A phenylalanine at the very end of the chain marks this site on TsaE, a bacterial tRNA threonylcarbamoyladenosine biosynthesis protein. The binder is a nanobody, numbered sequentially along its chain. All structures and binding changes here come from a computational model, not from measurement.

Target: MLSVITKSEKETQKFAYEFAKKLNLEQLPVIIKLIGEVGSGKTTFTRGFLKFFNIENVRSPSFTIINEYNVNSLKIYHIDFYRLKGFEFENLGIDEILMRKAIIIIEWAQNVNLNFEKTIDIKFEILSENERKITIFF

Starting nanobody: QVQLVESGGGLVQPGGSLRLSCVDSRSFFGLLGANWYRQAPGKERELVAALSSGGSTNYADSVKGRFTISRDNAKNTVYLQMRDLKPEDTAVYYCNLDLGFLGATGPWGQGTQVTVSS

That terminal residue, target F138, meets the nanobody's framework, CDR1 and CDR3. Each trial mutates the reference, the best design so far.

## Trial 1: all three loops

What happens to binding if we introduce R26A+S53G+L99M+G106S?

Prediction: Binding decreases sharply.

In CDR1, alanine gives up R26's hydrogen bonds to target K118, T119 and F138. In CDR2, glycine loses the bond to the backbone of target K22. In CDR3, M99 leaves target F138 for F19 and K22, while S106 reaches L2. Losses around the target's terminus may outweigh the gains, though no mutation is tested alone.

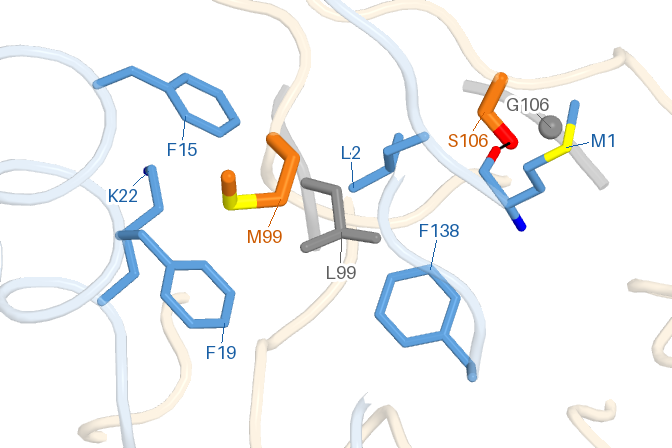
L99M+G106S near target L2, F19, K22 and F138, with old side chains gray, new ones orange and target residues blue. Dashes in these pictures mark polar contacts in a single prediction; a bond that most other predictions lack is treated as absent in the text.

## Trial 2: positions 31 and 33

Does L31M+G33A retain less affinity than the reference?

Prediction: Yes, far less.

Binder L31 nestles against target L23, Q27 and V30 and pairs its backbone with N24, while G33 has no lasting contact. The variant cannot be placed reliably, so any explanation is tentative: methionine may fit less well than branched leucine, or alanine may strain the loop.

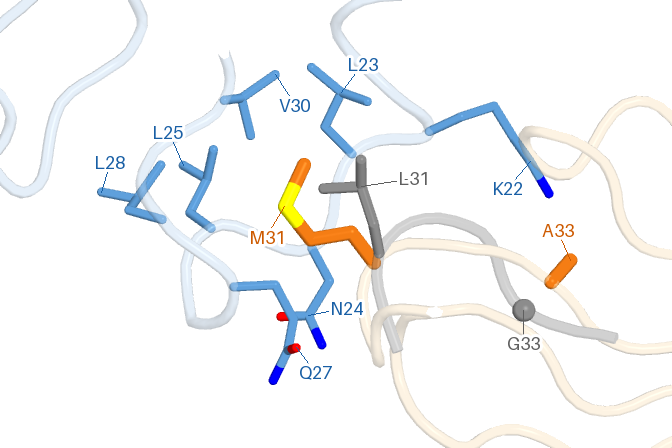
L31M+G33A overlaid on the reference pose, near target L23, N24, Q27 and V30.

## Trial 3: around the helix end

Does L31P+L32T+S53K+D98E bring about stronger binding?

Prediction: No, binding weakens greatly.

Again, no trustworthy pose emerges. Proline lacks the backbone NH that binder L31 could offer target N24, and threonine brings less hydrophobic surface to target F138. Both are plausible costs, inseparable here from the changes to binder S53 and D98, which contact target K22.

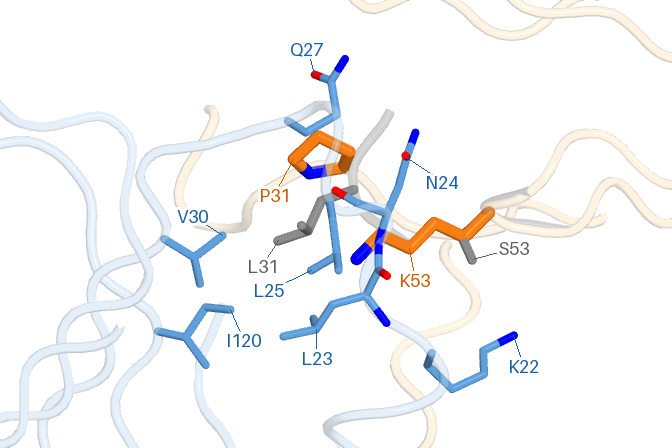
L31P+S53K overlaid on the reference pose, near target K22, L23, N24 and V30.

## Trial 4: position 30

If G30E were the only difference, would binding remain the same?

Prediction: No, it would fall steeply.

Binder G30 hydrogen-bonds to target N24 through its backbone. With glutamate, the pose is uncertain. Glycine may permit a CDR1 shape that glutamate resists.

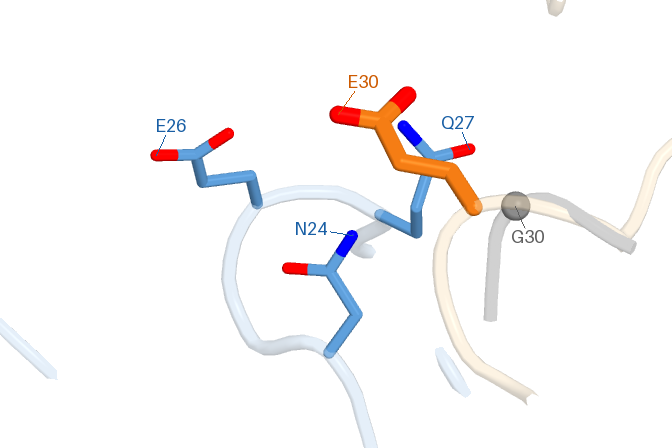
G30E overlaid on the reference pose, near target N24, E26 and Q27.

## Trial 5: CDR1 and CDR3

Which bin fits R26K+S27D+F101I+L102M: stronger binder, weaker binder or no change?

Prediction: Stronger binder.

Binder K26 and D27 keep their backbone bonds to target K118, although arginine's links to T119 and F138 disappear. Binder I101 adds target F15 to its contacts with E18, F19 and K22, and M102 trades target L2 for E11 and K14 while keeping F15. A closer fit along this helix may explain the gain. All four mutations enter the reference.

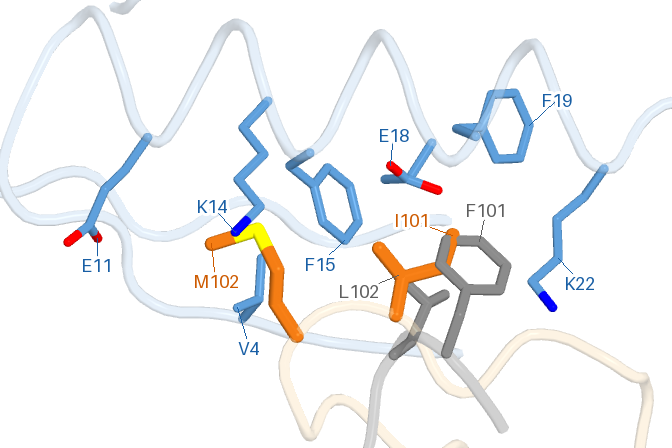
F101I+L102M beside target E11, K14, F15, E18 and F19.

## Trial 6: positions 34 and 101

Suppose we introduce A34M+I101F: how does binding respond?

Prediction: Binding decreases.

Binder position 34 has no stable target contact before or after, and F101 touches the same helix residues as I101. The contacts leave this loss unexplained, and the reference stands.

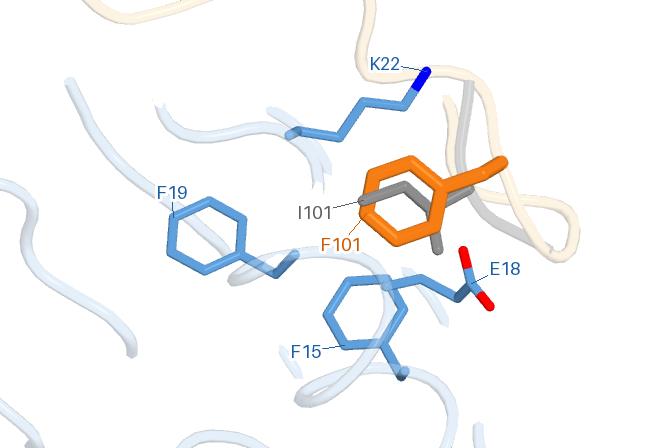
I101F beside target F15, E18, F19 and K22.

## Trial 7: positions 28 and 32

Is F28W+L32I left with less affinity than the reference?

Prediction: No, it holds more.

Binder W28 keeps phenylalanine's contacts with target K118, I120 and F138 and adds T119. I32 releases target K22 but stays against F138, and binder T105 gains a backbone bond to target S3. The broader ring plausibly covers the terminal patch better, though the pair shares the credit. Both mutations carry forward.

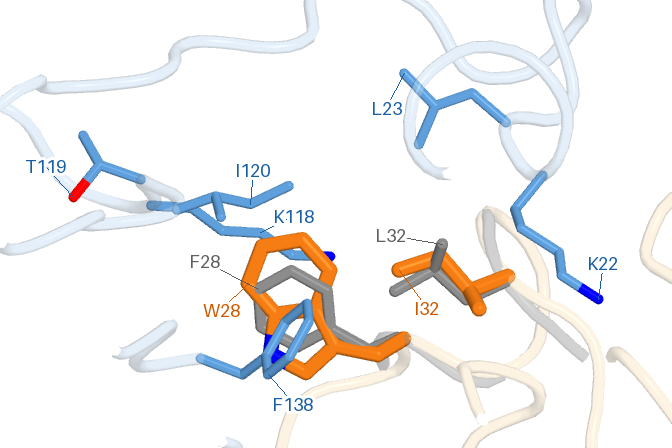
F28W+L32I near target K118, T119, I120 and F138.

## Trial 8: along CDR3

Does L99W+M102Y+A104Q+P107F strengthen binding?

Prediction: No, binding becomes much weaker.

Binder W99 keeps target L2 and F138 but loses F19 and K22, and Q104 abandons alanine's contacts with target L2 and V4. Y102 hydrogen-bonds to the backbone of target F15 and F107 rests on M1, but T105's bond to S3 goes. The added bulk may keep CDR3 from seating closely.

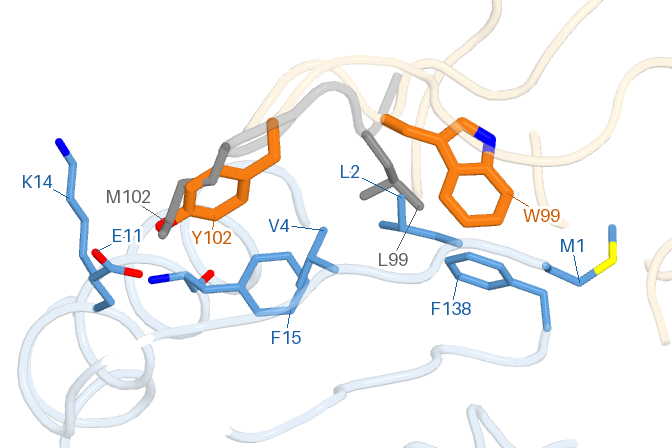
L99W+M102Y near target L2, V4, F15 and F138.

## Trial 9: position 53

With S53K as the only change, would binding stay the same?

Prediction: Yes, about the same.

Serine bonds to the backbone of target K22 and touches N24. Lysine instead bonds to the backbones of K21 and L23 and lies along K22 to N24, while binder T105 loses target S3. Wider contact brings no clear benefit, so S53 stays.

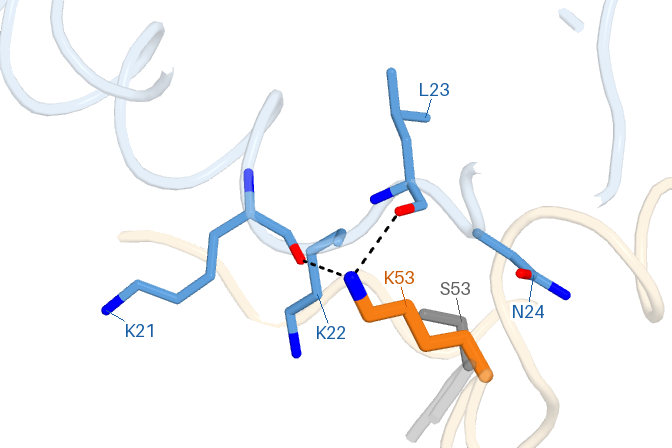
S53K beside target K21, K22, L23 and N24.

## Trial 10: position 32

Does I32D belong with the stronger, weaker or unchanged binders?

Prediction: Weaker, by a wide margin.

Binder I32 leans on target F138, whereas the aspartate variant finds no dependable pose. Burying a charge beside an aromatic ring is probably costly, which fits leucine and isoleucine both being accommodated here.

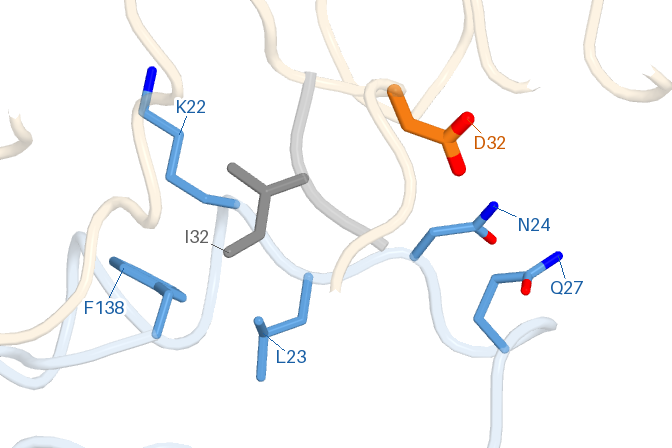
I32D overlaid on the reference pose, near target K22, L23 and F138.

## Trial 11: both sides of CDR3

What becomes of binding with L97W+D98S+A104V+T105S?

Prediction: Binding decreases substantially.

Binder W97 still meets target F138, but S98 cannot keep aspartate's salt bridge to K22. V104 and S105 only graze the target's first strand, losing the backbone bond to S3, and binder V2 lets go of F138. The interface appears to loosen in several places at once.

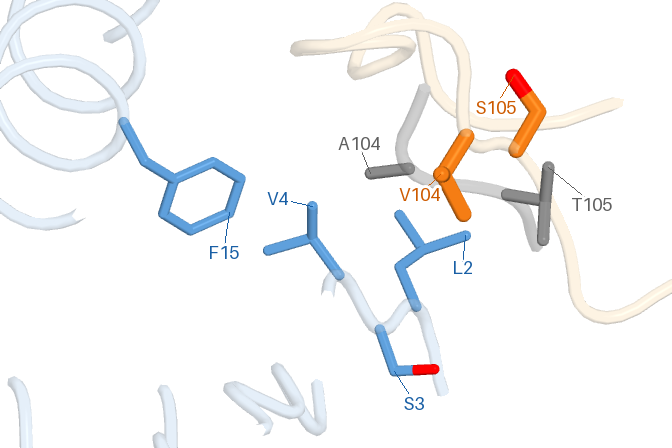
A104V+T105S near target L2, S3 and V4.

## Trial 12: charges in two loops

Does D27Y+D98N+M102L+T105D retain less affinity?

Prediction: Yes, it retains less.

Binder Y27 loses the backbone bond to target K118, and neutral N98 keeps only a backbone bond to K22. L102 shifts from target E11 and K14 toward L2, and D105 loses S3. The missing salt bridge is a reasonable suspect, but one of several.

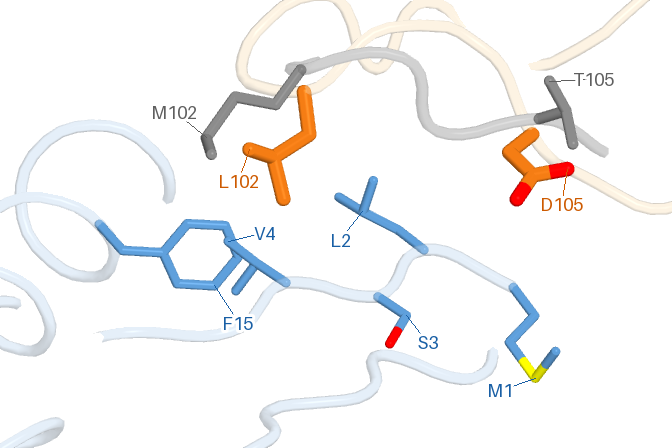
M102L+T105D near target L2, S3 and F15, with the reference overlaid on the variant's pose.

## Trial 13: position 100

Does G100R yield stronger binding?

Prediction: Yes, stronger binding results.

Neither glycine nor arginine holds a target contact, so the effect is presumably indirect, perhaps through CDR3's shape. Binder D98 regains a backbone bond to target K22 and M102 reaches V4, while S53 and I101 lose K22 and T105 loses S3. These shifts give no clear explanation. G100R joins the reference.

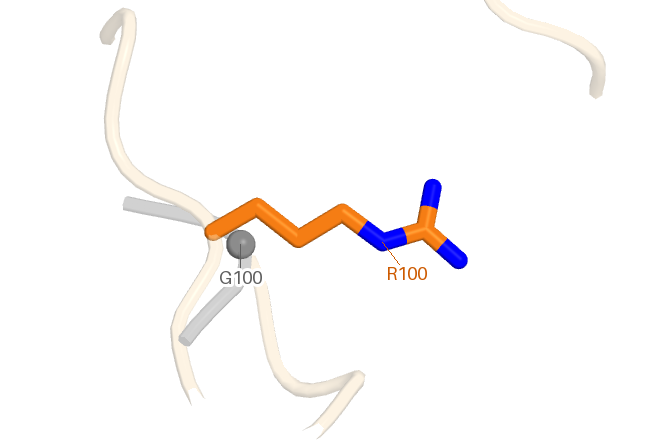
G100R, with no target residue close enough to be drawn.

## Trial 14: position 30 in a new background

If G30E alone were added to this reference, would binding be unchanged?

Prediction: No, it would drop sharply.

This time binder E30 has a pose, keeping the backbone bond to target N24 and adding a hydrogen bond and packing with Q27. Binder M102 loses target V4. The contacts hardly explain so large a loss, but as in trial 4, the loop may need glycine's freedom.

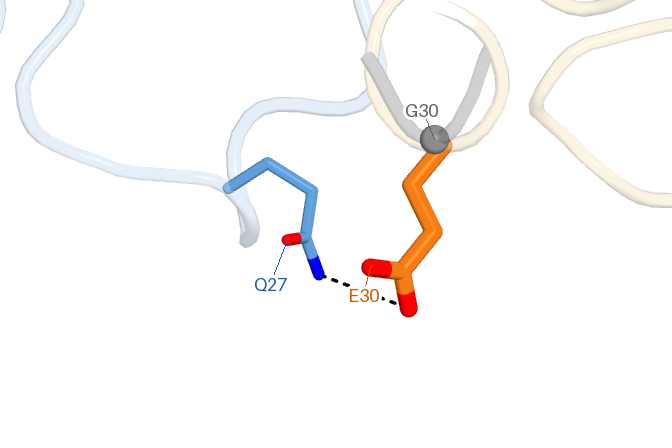
G30E beside target Q27.

## Trial 15: four contact positions

Is W28F+L31I+D98E+M102P a stronger binder, a weaker one or no different?

Prediction: A much weaker binder.

Binder F28 loses target T119. I31 keeps its backbone bond to target N24 but no longer sits against L23, Q27 and V30. E98 preserves the salt bridge to target K22, while P102 leaves E11 and F15. Lost packing in both loops probably drives the decline, and the reference stands.

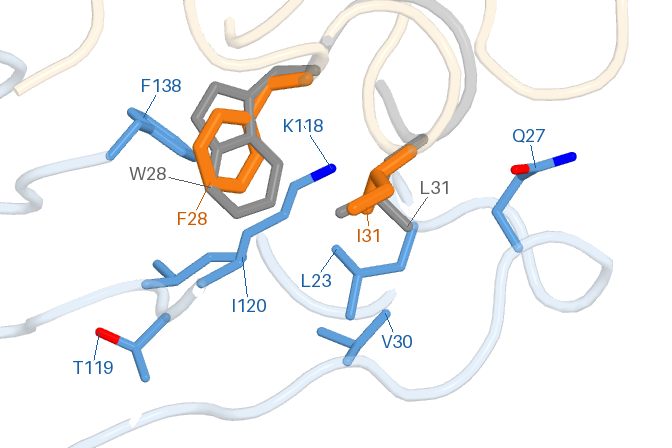
L31I+W28F near target L23, V30, T119 and F138.

## What the target wants

The best design comes from trial 13 and carries R26K+S27D+F28W+L32I+G100R+F101I+L102M. It is predicted to bind far better than the start, with a confidently modelled interface.

Final nanobody: QVQLVESGGGLVQPGGSLRLSCVDSKDWFGLIGANWYRQAPGKERELVAALSSGGSTNYADSVKGRFTISRDNAKNTVYLQMRDLKPEDTAVYYCNLDLRIMGATGPWGQGTQVTVSS

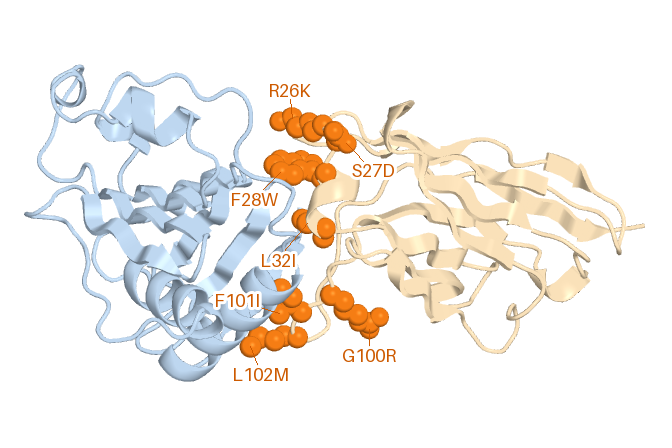
The final complex, with the target pale blue, the binder pale orange and side chains that differ from the start as orange spheres.

The predictions favor a hydrophobic collar around target F138, built from binder V2, W28, I32, L97 and L99. They favor leucine at binder position 31 against target L23 and V30, and CDR1 backbone bonds to target N24 and K118. In CDR3, they favor aspartate at 98 for target K22, aliphatic I101 and flexible M102 along the helix around target F15, and small A104 beside target L2. Several of these preferences rest on grouped mutations.

Single mutations give firmer guidance: on the binder, arginine at 100 is predicted to help, lysine at 53 adds little, and glutamate at 30 and aspartate at 32 should be avoided. Crowding CDR3 with aromatics also looks unfavorable, and extra contacts alone do not ensure better predicted binding.